A lysine juts from a helix of the target, a heavy-metal-associated domain-containing protein from Gammaproteobacteria, near a pair of cysteines of the kind such domains use to hold metal. The binder is an antibody Fv. Every structure here is computed, and every verdict on binding comes from a prediction rather than a measurement.

Target: MQANFEIQNMKCMGCVSAVKKAVEALDGVTAVEVDLEGGKATVSGDFDPEQVARVITEAGYPAKVAG

Starting design: VH: QVQLQQSGAELVRPGTSVKVSCKASGYTFTDYFMEWIKQRPGQGLEWIGVINPHVGIPNYNEKFRVKATLTADKSSSTAYMQLSSLTSDDSAVYFCARDEFDYWGQGTLVTVSA VL: DIVMTQAAPSVPVTPGESVSISCRSSKSNGNENGFGQIFWFLQRPGQSPQVLIYRATNRASGVPDRFSGSGSGTAFTLRISRVEAEDVGVYYCMQSKGFISTFGSGTRLEIK

Computed backbone of the complex, before any changes:
């Protein structure tokens, strides 16, 4: 599956790395693409979208599943 | 030129705490995570944890969650690791390394001696 | 929890010959798209470790092409061709997934 996320507070390259690391920790994730300027991420694999939003938020970057 | 300069060697008593510093220069401190690694004499490398200096959030190897506390000071571009309740098992060289492990500090020898 | 195993604590080599160093992880890193999961390091005596290989197969800047990494899933190999005296030291593999990194036990390269 593939899901999109809106992410706040993501202003630098280290922020992109943090989002990727948070999502990569989840089993079943196969790809993470982060759009720094758009404040978005696209995640592919077999996962719970709400769990992805939670781990990104816990890493310091408020996130929600995009509609 | 990227450089990670660590604080000097420490000789401390059991049951005390020690704080090791890692001062970064030559790059934007908040753009990279800072990693911490332990190496006891004649032994291999053990990963302690990492800190995101932008938001100040650390992540730990569970073995070190109670032992180590990672912090970062943006104003001085310095990462810190505090080791608490020291025992002889904590005697080691401690390294900081920048994310992706491309640059390493020189190591800080901590010796815990009665 | 990931355990990284380097089954050989040491590997002897004659200068000029080739050697391979093996590393296994207890869980597949699943890294089909290059998440940057497997590193190899060299630590020469008295020095800080240095990265040789990142993402299982990519040589770090300044690392000679006689070093190469391979493998996927749970099994990884560092190959050193035409071994030189300065290659002596301890080689560590490491898996990084998410925020967590785990070093292997290390393999000492010895000139025989």

Numbering runs sequentially along each chain, not by an antibody scheme. Binder residues are marked heavy-chain or light-chain; all others belong to the target.

## Step 1: heavy-chain 99, light-chain 32

Problem: What does heavy-chain D99E (CDR-H3) do together with light-chain E32S (CDR-L1)?

Solution: The pair outperforms the start in silico and becomes the current lead. Heavy-chain Glu99 keeps the aspartate's salt bridge to Lys21 and adds a hydrogen bond to Ser17, plausibly through its longer reach. Light-chain position 32 gives up only a faint touch on Thr30. Neither swap is tested alone.

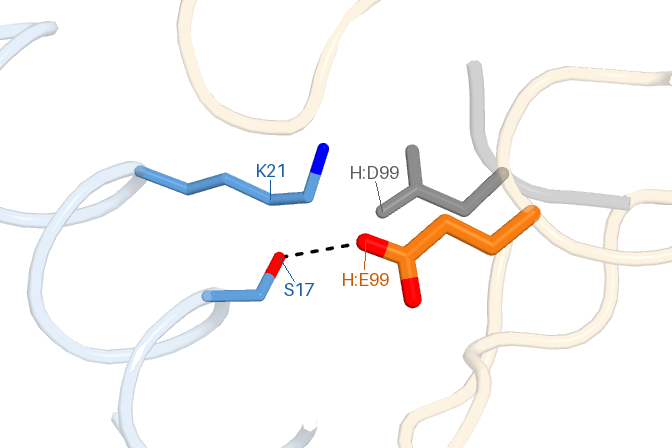
Heavy-chain D99E beside Ser17 and Lys21, with the old side chain gray, the new one orange and target residues blue. Only one of the repeated predictions is pictured each time, with dashes for its possible hydrogen bonds; the text goes by what most predictions agree on, which may be fewer bonds.

## Step 2: heavy-chain 33

Problem: How does heavy-chain F33L (CDR-H1) fare?

Solution: It is predicted to bind more tightly and is carried forward. The phenylalanine lay against Ala18 and Lys21; leucine keeps only Lys21. The smaller side chain may let its neighbors settle closer: heavy-chain His54 now meets Cys12, heavy-chain Glu99 rests against Lys21, and heavy-chain Glu100 forms a salt bridge to that lysine.

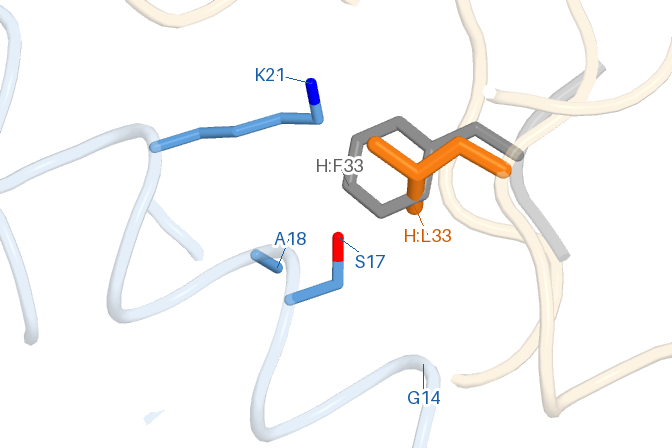
Heavy-chain F33L with Gly14, Ser17, Ala18 and Lys21.

## Step 3: light-chain 98

Problem: What follows from light-chain G98E (CDR-L3)?

Solution: The calculation strongly disfavors it. The glycine just grazes Lys21 and Ala25, and the variant cannot be placed reliably on the target. With no contacts to read, one can only suspect that the loop needs glycine's small size or flexibility.

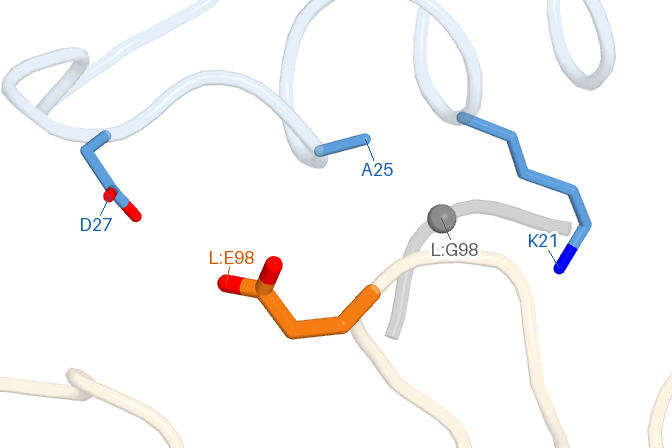
Light-chain G98E, laid onto the earlier design's pose, with Lys21, Ala25 and Asp27.

## Step 4: light-chain 31 and 99

Problem: What is the effect of light-chain N31Q (CDR-L1) with F99S (CDR-L3)?

Solution: This variant underperforms the current lead in silico. Light-chain Phe99 covers Ala18, Lys21 and Ala22, whereas serine hardly reaches Lys21, and the salt bridge from light-chain Lys97 to Asp27 disappears. Light-chain position 31 has no stable contact either way, so uncovering the nonpolar helix face seems the likelier cause.

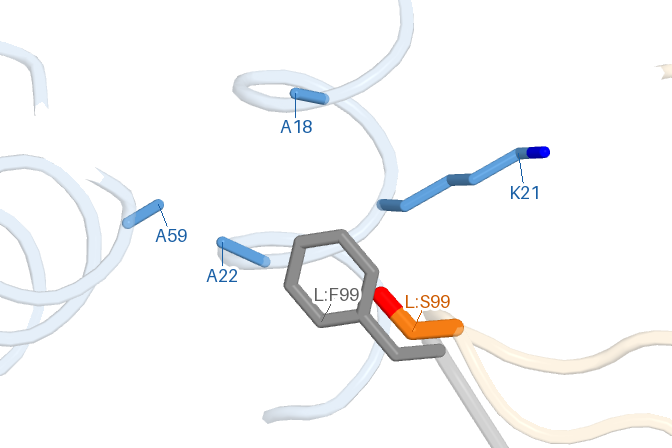
Light-chain F99S with Ala18, Lys21, Ala22 and Ala59.

## Step 5: heavy-chain 57 and 99

Problem: How do heavy-chain I57M (CDR-H2) and E99K (CDR-H3) compare with the current lead?

Solution: Together they are predicted to bind much more weakly. Heavy-chain Lys99 loses the glutamate's bonds to Ser17 and Lys21 and probably repels the latter. Heavy-chain position 57 only skims Glu58 and Ala59, before and after.

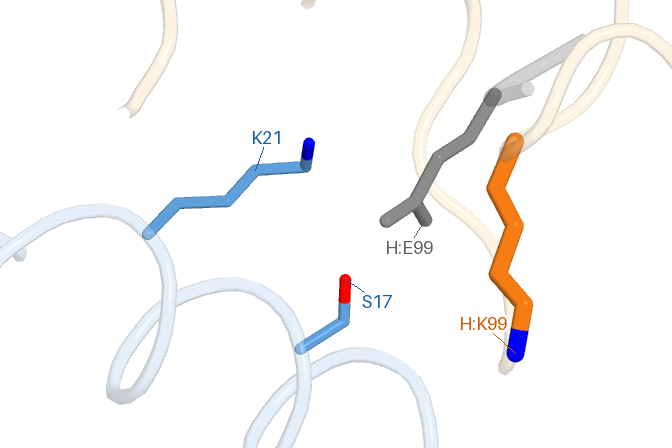
Heavy-chain E99K with Ser17 and Lys21.

## Step 6: heavy-chain 31 and 99

Problem: What comes of heavy-chain D31L (CDR-H1) plus E99N (CDR-H3)?

Solution: The combination is predicted to be very harmful. Heavy-chain Leu31 preserves the backbone hydrogen bond to Gly14 and gains contact with Cys12. Heavy-chain Asn99, however, is short and uncharged, and only brushes Ser17 and Lys21. Losing the acid may outweigh the added packing.

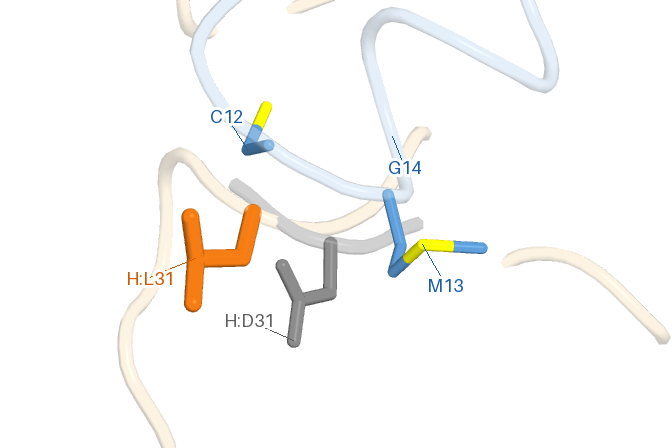
Heavy-chain D31L with Cys12, Met13 and Gly14.

## Step 7: heavy-chain 32

Problem: What does heavy-chain Y32W (CDR-H1) change?

Solution: It is predicted to be harmless but no help, so the current lead stays. Either aromatic residue has only slight contact with Gly14. The salt bridge from heavy-chain Glu100 to Lys21 vanishes, which suggests it is dispensable.

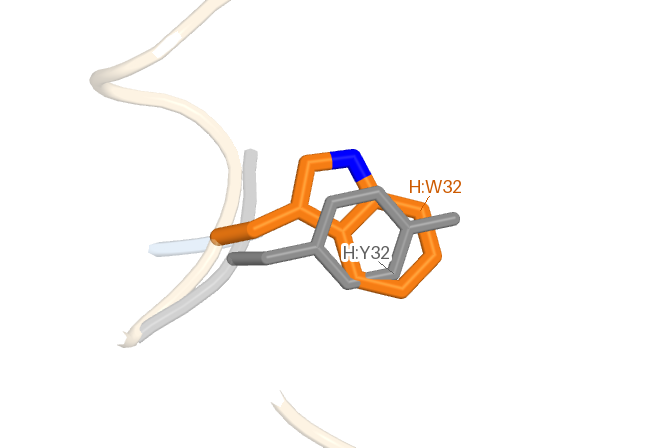
Heavy-chain Y32W, with no target residue close enough to be drawn.

## Step 8: heavy-chain 33

Problem: What happens with heavy-chain L33R (CDR-H1)?

Solution: It underperforms by a wide margin in silico. Arginine trades the leucine's packing on Lys21 for contact with Ala18 and a hydrogen bond to Ser17. Heavy-chain Asp31 loses Gly14, and heavy-chain His54 loses Cys12 and its bond to Tyr61. A long, positive side chain near Lys21 probably unsettles both loops.

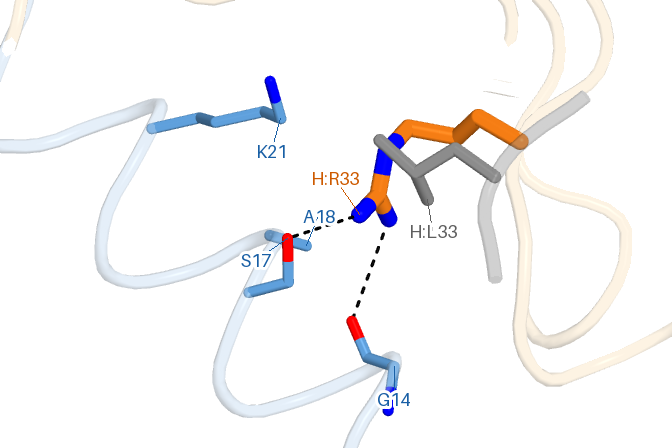
Heavy-chain L33R with Gly14, Ser17, Ala18 and Lys21.

## Step 9: heavy-chain 30, light-chain 33

Problem: Where does heavy-chain T30H (CDR-H1) with light-chain N33S (CDR-L1) leave the design?

Solution: Predicted binding is about unchanged, and neither swap is kept. The histidine firms up a marginal contact with Cys12, while the serine drops faint ones with Glu24 and Thr30. Heavy-chain His54 loses its hydrogen bond to Tyr61, so gains and losses may cancel.

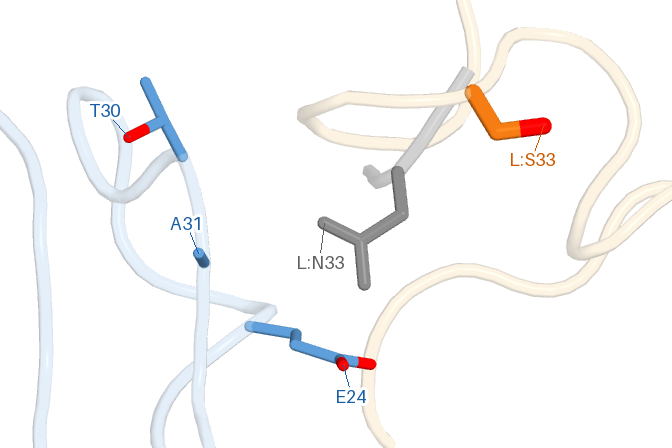
Light-chain N33S with Glu24, Thr30 and Ala31.

## Step 10: heavy-chain 99, light-chain 31

Problem: How does heavy-chain E99Y (CDR-H3) fare alongside light-chain N31K (CDR-L1)?

Solution: The pair is disfavored by the calculation. Tyrosine still lies against Lys21 but forms neither the salt bridge nor the bond to Ser17. Light-chain position 31 stays out of steady contact. New hydrogen bonds to Lys21 from light-chain Ser96 and Gly98 apparently cannot replace the acid.

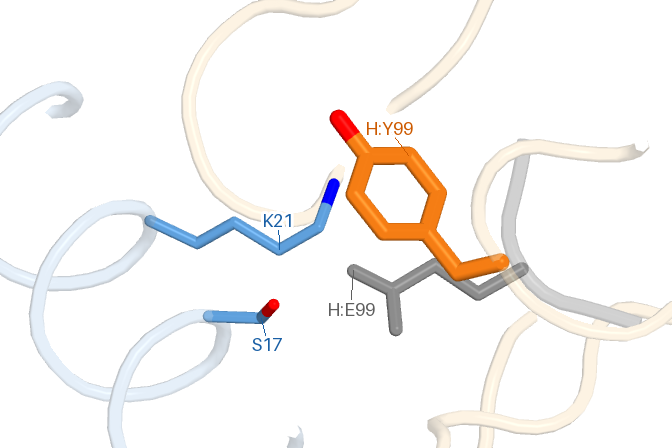
Heavy-chain E99Y with Ser17 and Lys21.

## Step 11: light-chain 31 and 98

Problem: What results from light-chain N31F (CDR-L1) and G98V (CDR-L3)?

Solution: Predicted binding is far weaker. The asparagine had no lasting contact and the glycine only light ones, yet the variant yields no trustworthy complex. Step 3 casts suspicion on losing the glycine, though the phenylalanine may contribute.

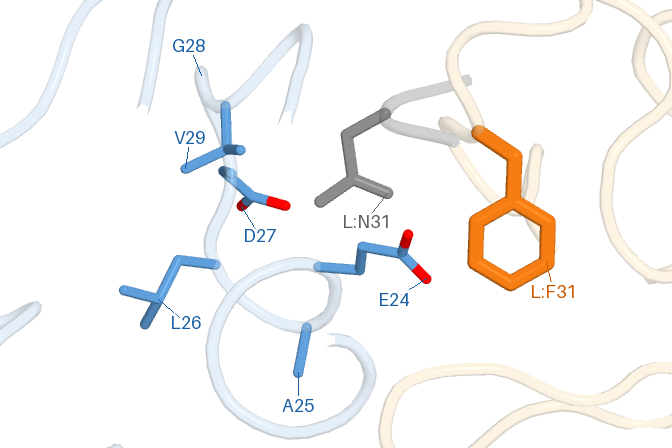
Light-chain N31F, laid onto the earlier design's pose, with Glu24, Ala25, Leu26, Asp27, Gly28 and Val29.

## Step 12: heavy-chain 52, light-chain 98

Problem: What do heavy-chain N52K (CDR-H2) and light-chain G98R (CDR-L3) do?

Solution: They are heavily disfavored by the calculation. The lysine meets Ala18 but forfeits the asparagine's hydrogen bond to Tyr61, and heavy-chain His54 loses its own. The arginine leans on Ala25 and bonds to its backbone, while heavy-chain Leu33 leaves Lys21. Either long side chain could be displacing the binder.

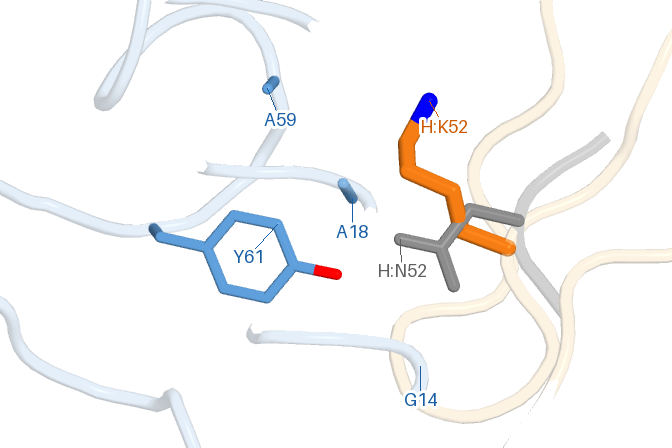
Heavy-chain N52K with Gly14, Ala18, Ala59 and Tyr61.

## Step 13: heavy-chain 54, light-chain 99

Problem: How does the design respond to heavy-chain H54L (CDR-H2) with light-chain F99Y (CDR-L3)?

Solution: It is predicted to bind more weakly. The tyrosine retains the phenylalanine's contacts and adds a hydrogen bond to the Ala18 backbone. The leucine cannot copy the histidine's bond to Tyr61 and sits only loosely by Cys12 and Cys15, making it the more plausible cause.

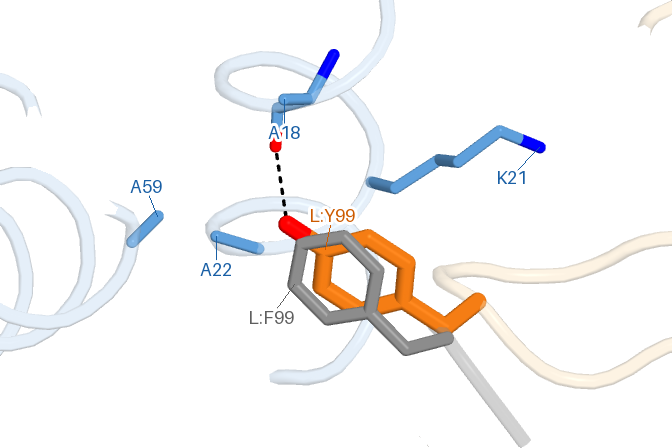
Light-chain F99Y with Ala18, Lys21, Ala22 and Ala59.

## Step 14: heavy-chain 31, light-chain 33

Problem: What is the outcome of heavy-chain D31E (CDR-H1) with light-chain N33Y (CDR-L1)?

Solution: The calculation is essentially indifferent, and the current lead stands. The tyrosine turns a glancing contact into packing on Thr30 and Ala31, with a hydrogen bond to the Thr30 backbone. The glutamate reaches Cys12 but loses the backbone bond to Gly14, and heavy-chain His54 slips off Cys12, perhaps offsetting the gain.

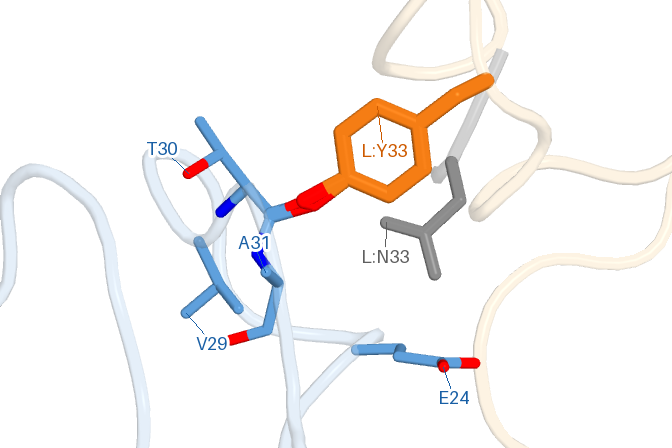
Light-chain N33Y with Glu24, Val29, Thr30 and Ala31.

## Step 15: heavy-chain 30 and 55

Problem: What comes of heavy-chain T30V (CDR-H1) and V55S (CDR-H2)?

Solution: The pair is predicted to be helpful and becomes the current lead. Where threonine barely reached, valine nestles against Cys12 and forms a backbone hydrogen bond with Gly14. The serine gives up packing on Gly60 and Tyr61, possibly making room, since heavy-chain His54 now presses on Tyr61 and heavy-chain Ile57 on Ala59. The credit cannot be divided between the swaps.

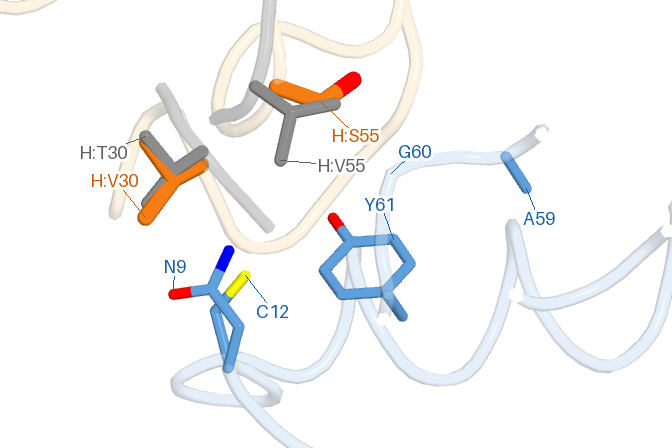
Heavy-chain V55S and T30V with Asn9, Cys12, Ala59, Gly60 and Tyr61.

## What the target asks of a binder

The best design overall carries heavy-chain T30V, F33L, V55S and D99E with light-chain E32S. It far outperforms the start in silico, with a confidently predicted interface.

Final design: VH: QVQLQQSGAELVRPGTSVKVSCKASGYTFVDYLMEWIKQRPGQGLEWIGVINPHSGIPNYNEKFRVKATLTADKSSSTAYMQLSSLTSDDSAVYFCAREEFDYWGQGTLVTVSA VL: DIVMTQAAPSVPVTPGESVSISCRSSKSNGNSNGFGQIFWFLQRPGQSPQVLIYRATNRASGVPDRFSGSGSGTAFTLRISRVEAEDVGVYYCMQSKGFISTFGSGTRLEIK

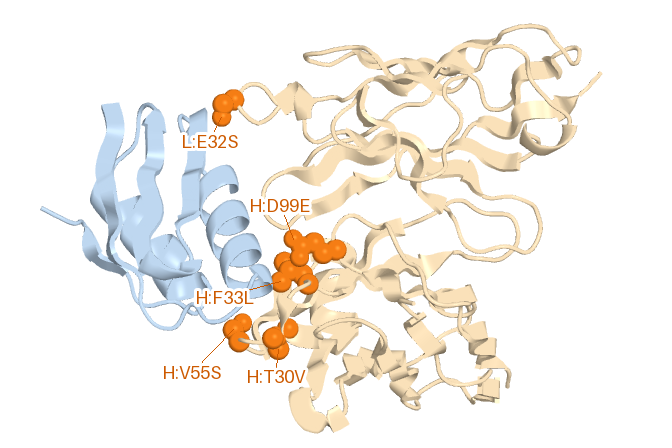
The whole final complex, with the target pale blue, the binder pale orange and side chains that differ from the start as orange spheres.

Around the cysteines, the predictions favor close packing and backbone hydrogen bonds: heavy-chain Val30 on Cys12, heavy-chain Asp31 on Met13, and both bonded to Gly14. Tyr61 appears to suit compact polar partners, heavy-chain Asn52 and His54, with the histidine also covering both cysteines and heavy-chain Ile57 resting on Ala59.

Along the Lys21 helix, they favor a medium nonpolar side chain at heavy-chain 33, an aromatic ring at light-chain 99 and glutamate at heavy-chain 99, although the final model retains only that glutamate's bond to Ser17. Light-chain Lys97 pairs with Asp27.

The predictions argue against positive charge near Lys21, removing the acid at heavy-chain 99 and replacing light-chain Gly98, though several of these lessons rest on paired swaps. Changes at heavy-chain 32 and light-chain 33 bring no computed gain in the variants tried.